Antibody Fv against a cyanobacterial nucleotidyltransferase domain protein

The target was the Polymerase beta nucleotidyltransferase domain-containing protein from Cyanophyceae, possibly one domain of a longer chain. Proteins of this superfamily typically transfer nucleotides to other molecules.

Target sequence: MQSYILGARAREKVQLAQLKQRQNQGLEIAKQAAKLLRQEFGATRVILFGSMLKPHIHKNSDIDLAVWNLPKSDYFQAVGKLQGLSEFEIDLIEPDKAPAYIIEAIAQGIEI

The binder was an antibody Fv, a VH and a VL. Its residues carry the prefixes H: and L:, target residues carry none, and numbering simply runs along each chain.

Starting design, VH and VL: VH: QVQLVQSGAEVKKPGSSVKVSCKASGYTFSSYGMHWVRQAPGQGLEWIGYILLFFDLLEYNQKFKDKATITADESTNTAYMELSSLRSEDTAVYYCARANLIFAYWGQGTLVTVSS VL: DIQMTQSPSTLSASVGDRVTITCSASSSVLFLHWYQQKPGKAPKLLIYTASKLQSGVPARFSGSGSGTEFTLTISSLQPDDFATYYCHQSKYLPWTFGQGTKVEVK

A model of the two together, with the target as the first chain:
């Protein structure tokens, strides 16, 4: 009983550490994405929001970015370049066209 | 949970400087922005700027870029704002706030009084 | 800079009154928020993104508007609601606040 309980707690610790490490990797990719959007596409602001900002992520959590001043004609090229940065799925949102529930989520995000 | 505790009130002479601190707890300090907002007596709120260490962001309201210097120390979870060349119109309460795009978490404020 | 203008600057009201405060922005903003501040205290978030009620805020508070014109409404003023109210935009740097509306006892 006691040895089984200690083993379960040890496995939970390792899983939480791995998710935290993955979250830090996601935040690093978001940093690279924001720089790319500014430098190559002329974006003026980038907001990280959604699951990457929660206390605990899931292993399938994506990177949600809102971007200011991305030309409409460049949207798909930008998405393609962002997806080339890593294995993380990156959702790129244009705030002026987003529905209200997305605007509310972006408002809880952080500028990056 | 999230707590922001600021340094105590300061009384300063014109021409001097002051450094206000804001100690944070309850979250990963380097991953969120720490903002500074001022409120002169009987006046409204003015945004000064912010620092966000993980993303290498440091931005100032142009009005304050020659007045305020914002820094942070991740090892102590403390943000600082230094005001230089103090004048009587710098008398105000200075707040730190952890922000998303909204100010949900505020420090208690630090009164800086500049008088002869 | 986006200028935020509140109206009125001061409002005298009685408990039970319906109170309406407006905020006008010099350009269209998406991220418009409302704060309450009592003397000697830090501001407290009430409403974000024009109309979303912050957790723990009484339902008598509501917000509306879009673009450049926004409204904070208190449906039935309570004694705890005598305070100063600020609108705030966070779409464009520098972030800017309205000048404030003081709601005081008639």
């Amino acid at each position: 009983m006691q040895s089984y309980i200690l083993g379960a707690r040890a496995r939970e610790k390792v899983q939480l550490a791995q998710l935290k490490q993955r979250q830090n990797q996601g935040l690093e990719i978001a940093k690279q994405a924001a720089k790319l959007l500014r430098q190559e596409f002329g974006a003026t602001r980038v907001i990280l929001f959604g699951s990457m900002l929660k206390p605990h992520i899931h292993k399938n959590s994506d990177i949600d970015l809102a971007v200011w001043n991305l030309p409409k004609s460049d949207y798909f090229q930008a998405v393609g370049k962002l997806q080339g940065l890593s294995e993380f799925e990156i959702d790129l949102i244009e705030p002026d066209k987003a529905p209200a529930y997305i605007i509310e989520a972006i408002a809880q995000g952080i500028e990056i | 949970q999230v707590q922001l505790v600021q340094s105590g009130a300061e009384v300063k002479k014109p021409g001097s400087s002051v450094k206000v601190s804001c100690k944070a707890s309850g979250y990963t300090f380097s991953s969120y922005g720490m903002h500074w907002v001022r409120q002169a007596p009987g006046q409204g709120l003015e945004w000064i700027g912010y620092i966000l260490l993980f993303f290498d962001l440091l931005e100032y309201n142009q009005k304050f870029k020659d007045k305020a210097t914002i820094t942070a120390d991740e090892s102590t979870n403390t943000a600082y704002m230094e005001l230089s060349s103090l004048r009587s119109e710098d008398t105000a309460v200075y707040y730190c706030a952890r922000a998303n795009l909204i100010f949900a978490y505020w420090g208690q404020g630090t009164l800086v009084t500049v008088s002869s | 800079d986006i200028q935020m203008t509140q109206s009125p600057s001061t409002l005298s009201a009685s408990v039970g009154d319906r109170v309406t405060i407006t905020c006008s922005a010099s350009s269209s903003v998406l991220f418009l928020h409302w704060y309450q501040q009592k003397p000697g205290k830090a501001p407290k978030l009430l409403i974000y993104t024009a109309s979303k009620l912050q957790s723990g805020v009484p339902a008598r508070f509501s917000g509306s508007g879009s673009g450049t014109e926004f409204t904070l409404t208190i449906s039935s003023l309570q004694p705890d609601d005598f305070a100063t109210y600020y609108c705030h935009q966070s779409k464009y740097l520098p972030w800017t606040f309205g000048q404030g509306t003081k709601v005081e006892v008639k």

All structures and binding changes here were computed by a structure prediction model; nothing was measured in a lab.

The modelled site combined a greasy floor (Ile47, Trp68, Ile103, Ile106, Ala107) with a charged rim (Glu28, Lys31, Arg45, Asp96, Glu104) and a tail, Gln108 to Ile112, with exposed backbone. In the starting design H:Leu101 and L:Phe31 covered the floor. H:Phe54 and H:Phe55 lay along the helix around Lys31, H:Asp56 paired with Lys31, and L:Lys91 paired with Asp96. H:Asn100 reached the tail. This design was the first current lead.

The first candidate carried H:A99Y + H:N100V. Under these mutations, the predicted affinity of the binder moved downward, and the current lead stayed. H:Ala99 had only grazed Ile110, while the side chain of H:Asn100 had hydrogen-bonded to the backbone of Gln108. Neither new residue was placed reliably. Valine cannot make that hydrogen bond, which may have contributed, but the pair was not separated.

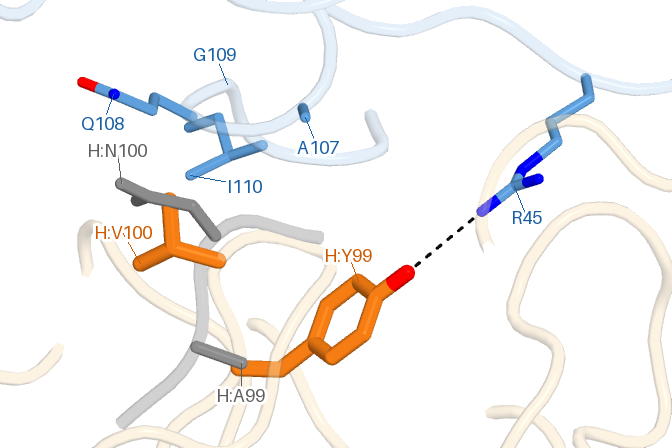
H:A99Y + H:N100V is shown near target Arg45, Ala107, Gln108, Gly109 and Ile110, with old side chains gray, new ones orange and target residues blue. The close-ups each come from a single predicted structure, whose polar contacts are dashed; the text counts only contacts that most of the models share.

The next candidate joined H:F54K + H:N100E + H:L101D. With all three in place, the complex was predicted to be far less stable, so the lead was kept. H:Phe54 had lain against Leu27 and Glu28, and H:Leu101 had filled the space by Ile47, Ile106 and Ala107. None of the replacements had a dependable position. A charged aspartate suits that greasy floor poorly, a plausible cause among three untested individually.

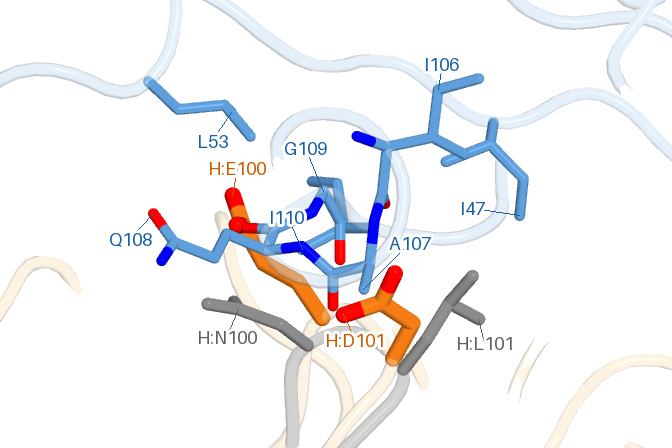
H:L101D + H:N100E is laid onto the earlier design's pose, near target Ile47, Leu53, Ile106, Ala107, Gln108, Gly109 and Ile110.

Consider H:N100S, a single mutation in CDR-H3, which was predicted to improve binding and became the current lead. The asparagine side chain had bonded to the backbone of Gln108; the serine bonded to the backbone of Ala107 instead and touched Gln108 and Gly109. The shorter polar side chain probably fitted this stretch better while still hydrogen-bonding.

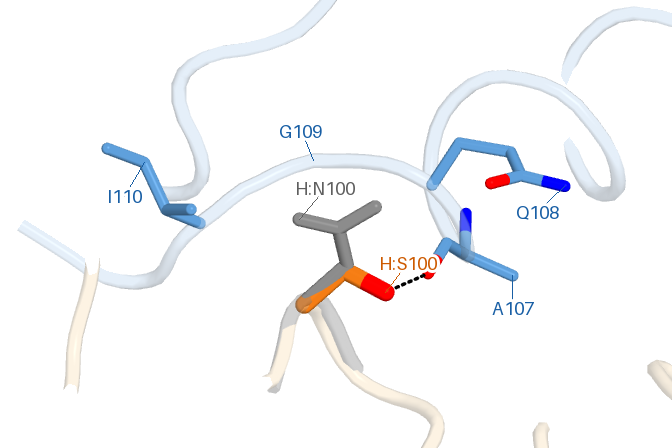
H:N100S is shown beside target Ala107, Gln108, Gly109 and Ile110.

H:S100E, at the same position, was flagged as probably much looser than the running best by prediction, and H:Ser100 was retained. The serine's bond to the Ala107 backbone had no dependable replacement, because the glutamate was not confidently positioned. Its greater length and negative charge were probably a poor match for the close contact serine had made.

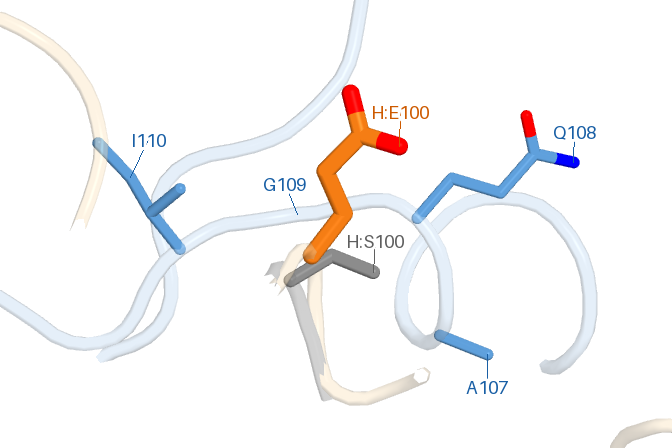
H:S100E is shown beside target Ala107, Gln108, Gly109 and Ile110.

With H:I102G + L:K91S swapped in, the binder ended up far weaker by prediction, and the lead did not change. H:Ile102 had made only slight contact with Ala107 and Gln108, and the backbone of L:Lys91 had hydrogen-bonded to Arg45. Both new residues were poorly resolved in the model. Glycine may have loosened the CDR-H3 loop, but the two mutations could not be told apart.

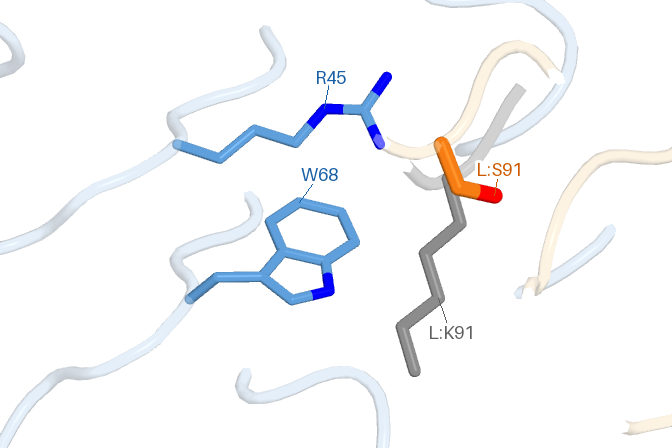
L:K91S is shown next to target Arg45 and Trp68.

A triple candidate followed, H:F54L + H:F55W + L:T49D. Under it, the predicted affinity moved sharply downward, and the lead was unchanged. The two phenylalanines had covered Leu27, Glu28, Ala30, Lys31, Ile110 and Ile112, while L:Thr49 sat against Ile103 and Glu104. No replacement settled into a trustworthy position. Aspartate near Glu104 would bring like charges together, one possible factor in a candidate whose parts were not isolated.

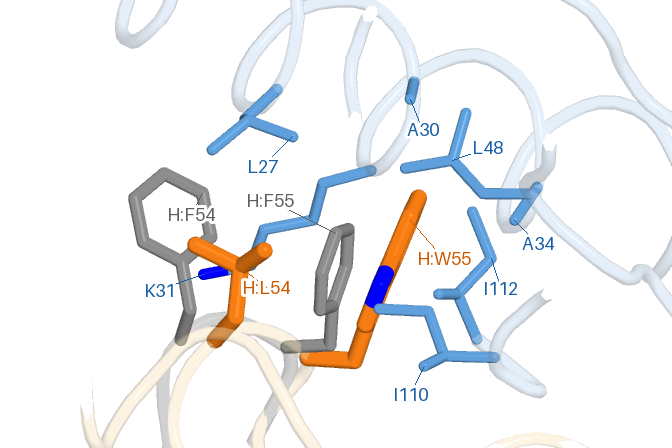
H:F55W + H:F54L is laid onto the earlier design's pose, near target Leu27, Ala30, Lys31, Ala34, Leu48, Ile110 and Ile112.

With H:L52F, a lone mutation in CDR-H2, the complex was predicted to be far less stable, and H:Leu52 was kept. The leucine had brushed Ile110, Glu111 and Ile112; the phenylalanine lay more firmly on Ile110. That looks like a gain, so the listed contacts do not explain the loss. The bulkier ring may have disturbed its surroundings.

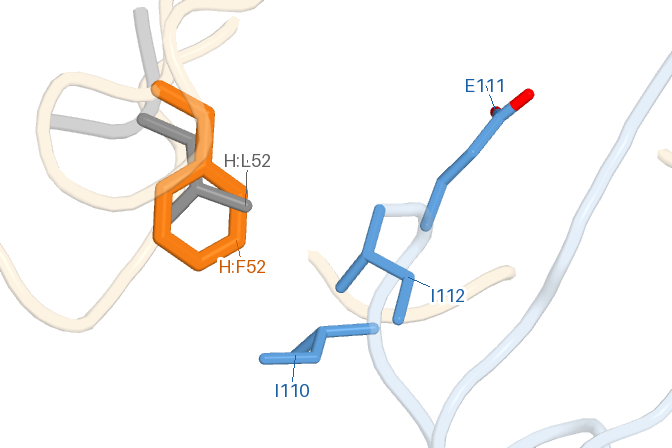
H:L52F is shown next to target Ile110, Glu111 and Ile112.

Consider H:S100Q + L:K91Y, which was predicted to worsen binding severely; the lead stood. Glutamine is polar like serine but longer, and the model gave it no clear position against Ala107, Gln108 and Gly109. L:Tyr91 was equally uncertain beside Arg45. Extra length at H:100 may have been the problem, though this pair alone could not show it.

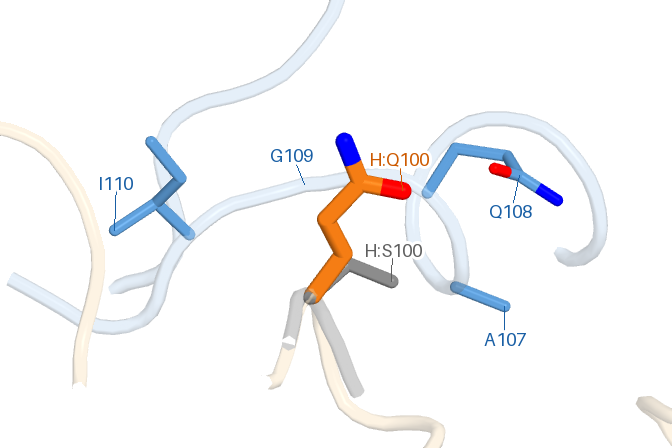
H:S100Q is shown beside target Ala107, Gln108, Gly109 and Ile110.

The candidate H:F54W + H:S100L + L:K91W was flagged as probably far looser than the running best, again by prediction, and was not adopted. H:Phe54 had touched Leu27 and Glu28, and its backbone had bonded to Lys31. All three new side chains lacked a reliable placement. Leucine could not replace serine's hydrogen bond, a likely handicap, but the share of each mutation remained unknown.

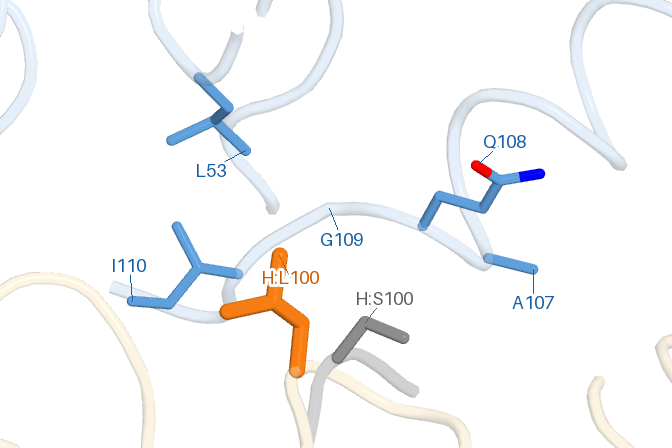
H:S100L is shown near target Leu53, Ala107, Gln108, Gly109 and Ile110.

With H:G33S + H:S100N + L:K91Y swapped in, the binder was predicted to be far weaker, and the lead was kept. H:Gly33 had no steady target contact, and H:S100N restored the residue of the starting design. None of the three new residues was modelled with confidence. Serine at H:33 adds bulk where there had been none, which may have shifted the loops, but nothing isolated it.

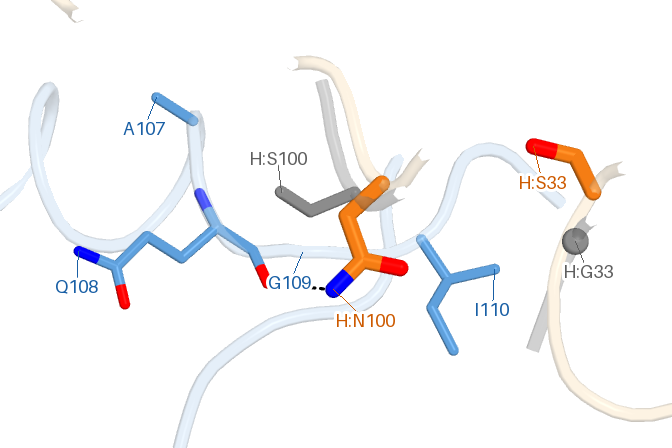
H:S100N + H:G33S is shown near target Ala107, Gln108, Gly109 and Ile110.

L:Y48H changed a framework residue at the edge of the light chain's contact area. Under it, the predicted affinity did not move appreciably, and the lead stayed as it was. L:Tyr48 had rested on Glu104 and hydrogen-bonded to Gln108, whereas the histidine only grazed Gln108. Histidine is also aromatic and polar, which may be why the loss of contact cost little.

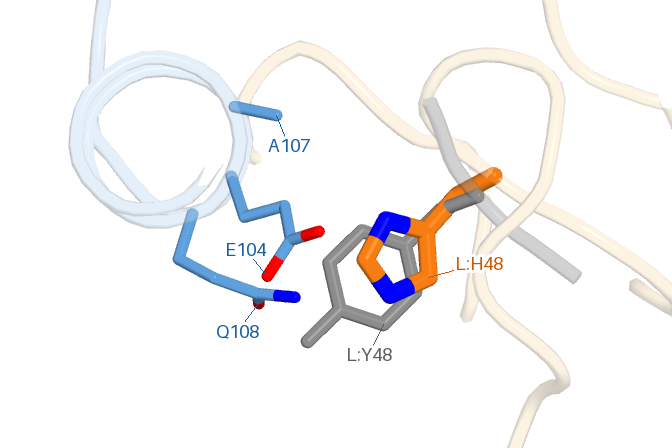
L:Y48H is shown near target Glu104, Ala107 and Gln108.

With L:Y48K at that same position, the complex was predicted to be far less stable, so L:Tyr48 remained. The lysine, like the histidine, only grazed Gln108, and contacts elsewhere even increased slightly. The contacts therefore do not account for the difference; losing an aromatic ring for a flexible charged chain is one possible reason.

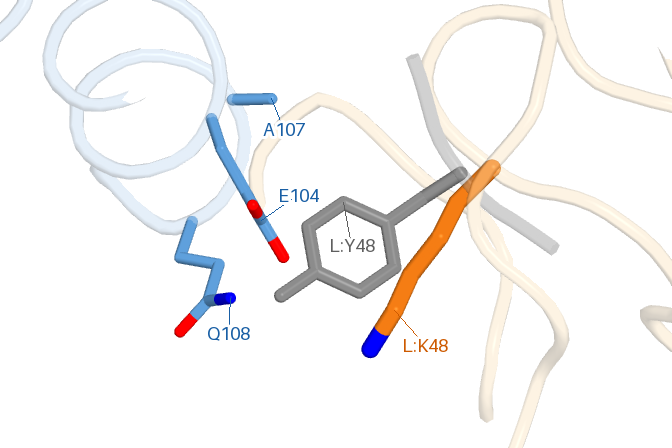
L:Y48K is shown near target Glu104, Ala107 and Gln108.

Consider H:S100V, tested alone, which was predicted to worsen binding greatly; serine was retained. Valine is not much larger than serine but has no polar group, and the model could not place it firmly. The lost hydrogen bond to the Ala107 backbone is the likeliest reason.

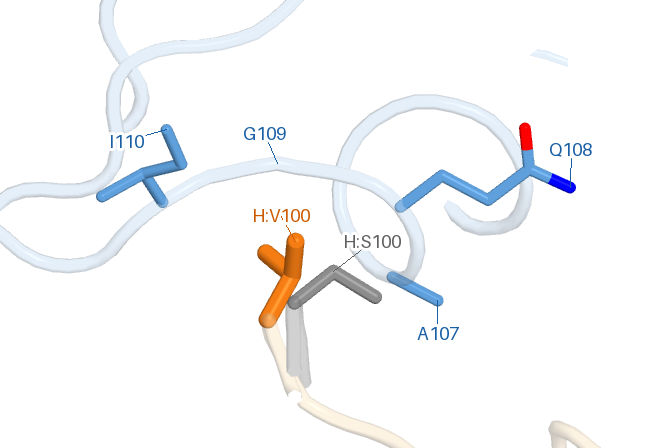
H:S100V is shown beside target Ala107, Gln108, Gly109 and Ile110.

The CDR-L3 pair L:L93W + L:W95Y was flagged as probably tighter than the running best, by prediction, and became the current lead. L:Leu93 had made no steady contact and L:Trp95 had only brushed Arg45. The new tryptophan lay on Arg45 and Glu111, and the tyrosine hydrogen-bonded to Arg45. Broad aromatic and polar groups probably suited this charged edge, though the two were never tested apart. H:Ser100 meanwhile lost its bond to the Ala107 backbone.

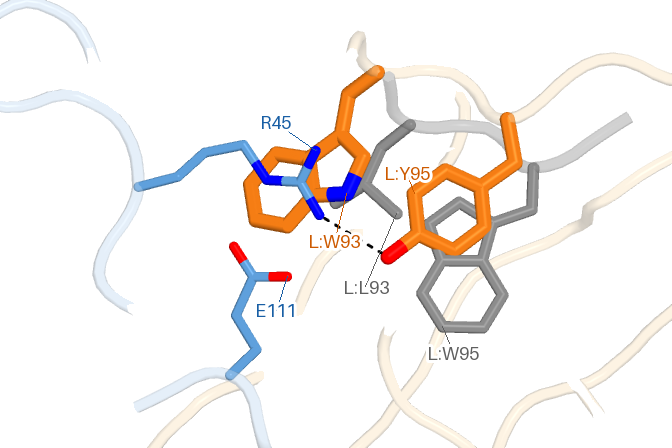
L:L93W + L:W95Y is shown next to target Arg45 and Glu111.

With L:K91Y swapped in by itself, the binder was predicted to perform just like the running best, and L:Lys91 was kept. The lysine's salt bridge with Asp96 disappeared, while the tyrosine packed against Trp68. Aromatic contact probably offset the lost charge pair. The backbone bonds to Arg45 and Trp68 survived.

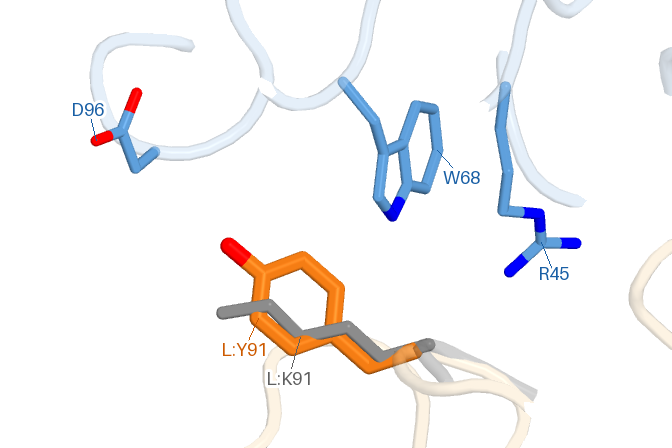
L:K91Y is shown near target Arg45, Trp68 and Asp96.

The same mutation returned in H:L52N + H:A104L + L:K91Y. Under this trio, the predicted affinity moved upward by a large margin, and the candidate became the current lead. H:Asn52 only skimmed Ile110 and Glu111, and H:Leu104 had no steady contact. Elsewhere, H:Tyr50 bonded to the backbone of Glu111 and H:Ser100 regained its bond to that of Ala107. Since L:K91Y alone had been neutral, the gain probably needed H:L52N, H:A104L or the combination. An indirect effect on the loops is possible.

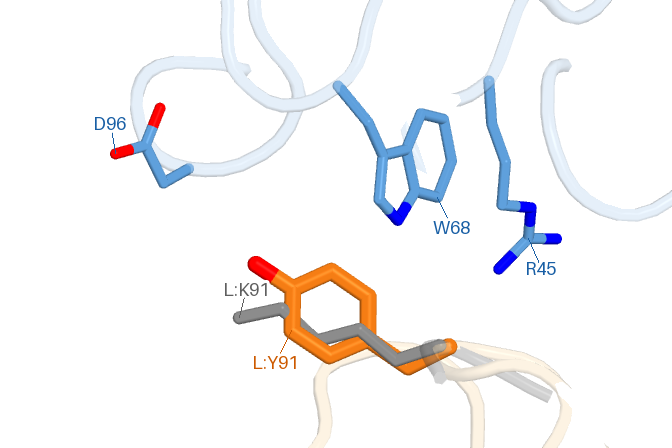
L:K91Y is shown near target Arg45, Trp68 and Asp96, in the candidate that also carried H:L52N + H:A104L.

With H:D56N, the complex was predicted to be about as stable as before, and the lead was unchanged. H:Asp56 had formed salt bridges with Lys31 and Lys35; the neutral asparagine merely grazed Lys31. Those charge pairs apparently contributed little to the predicted binding.

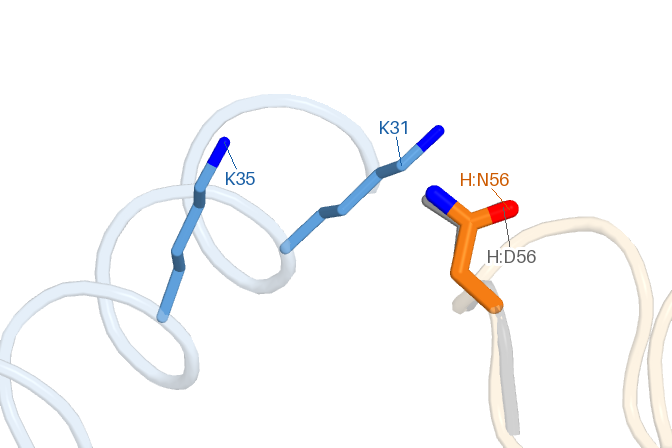
H:D56N is shown next to target Lys31 and Lys35.

Consider H:F54V + L:F31W + L:T49S, which was predicted to worsen binding, so it was not carried forward. L:Trp31 kept its floor contacts, added Ile47 and hydrogen-bonded to the backbone of Ile103. H:Val54, however, lost Leu27 and Glu28, and H:Ser100 and H:Leu101 lost bonds to Ala107. The smaller valine probably covered the helix less well, but no single mutation can be blamed.

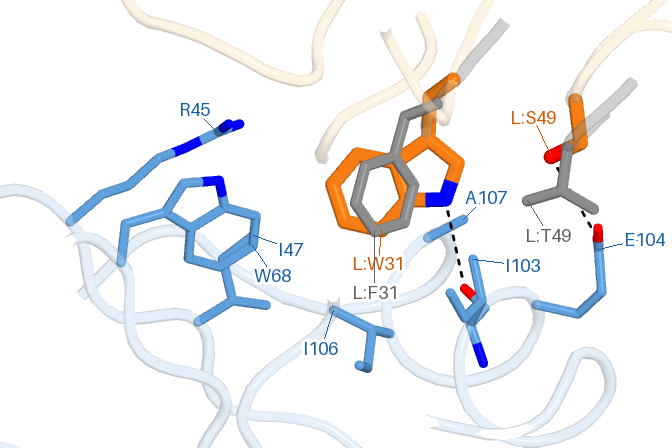
L:F31W + L:T49S is shown near target Arg45, Ile47, Trp68, Ile103, Glu104, Ile106 and Ala107.

The overall best was therefore the candidate with H:L52N, H:N100S, H:A104L, L:K91Y, L:L93W and L:W95Y, predicted to bind far better than the starting design.

Final design, VH and VL: VH: QVQLVQSGAEVKKPGSSVKVSCKASGYTFSSYGMHWVRQAPGQGLEWIGYINLFFDLLEYNQKFKDKATITADESTNTAYMELSSLRSEDTAVYYCARASLIFLYWGQGTLVTVSS VL: DIQMTQSPSTLSASVGDRVTITCSASSSVLFLHWYQQKPGKAPKLLIYTASKLQSGVPARFSGSGSGTEFTLTISSLQPDDFATYYCHQSYYWPYTFGQGTKVEVK

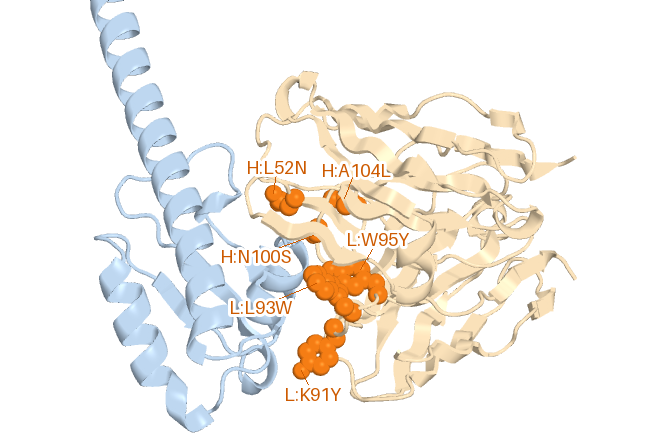
The whole final complex is shown with the target in pale blue, the binder in pale orange and the side chains that differ from the start as orange spheres.

For this target, the predictions favor a greasy center with small, precise polar contacts around it. H:Leu101 and L:Phe31 cover the floor, and large hydrophobic side chains suit them; aspartate at H:101 appeared only in a failed triple, and tryptophan at L:31 remains unresolved. H:Phe54 and H:Phe55 cover the helix around Lys31. Every replacement tried at H:54 lost, though always in company.

H:100 gives the clearest lesson. It wants serine, small and able to hydrogen-bond to the tail's backbone. Asparagine was predicted to be weaker, and glutamate and valine, each tested alone, far weaker. At H:52, phenylalanine is best avoided, while asparagine belongs to the best design without proven credit of its own.

On the light chain, the predictions favor tryptophan at L:93 with tyrosine at L:95, as a pair, near Arg45 and Glu111. L:91 accepts lysine or tyrosine. L:48 accepts tyrosine or histidine, but not lysine. A salt bridge is not automatically valuable here: those of H:Asp56 and L:Lys91 could each be lost at little predicted cost.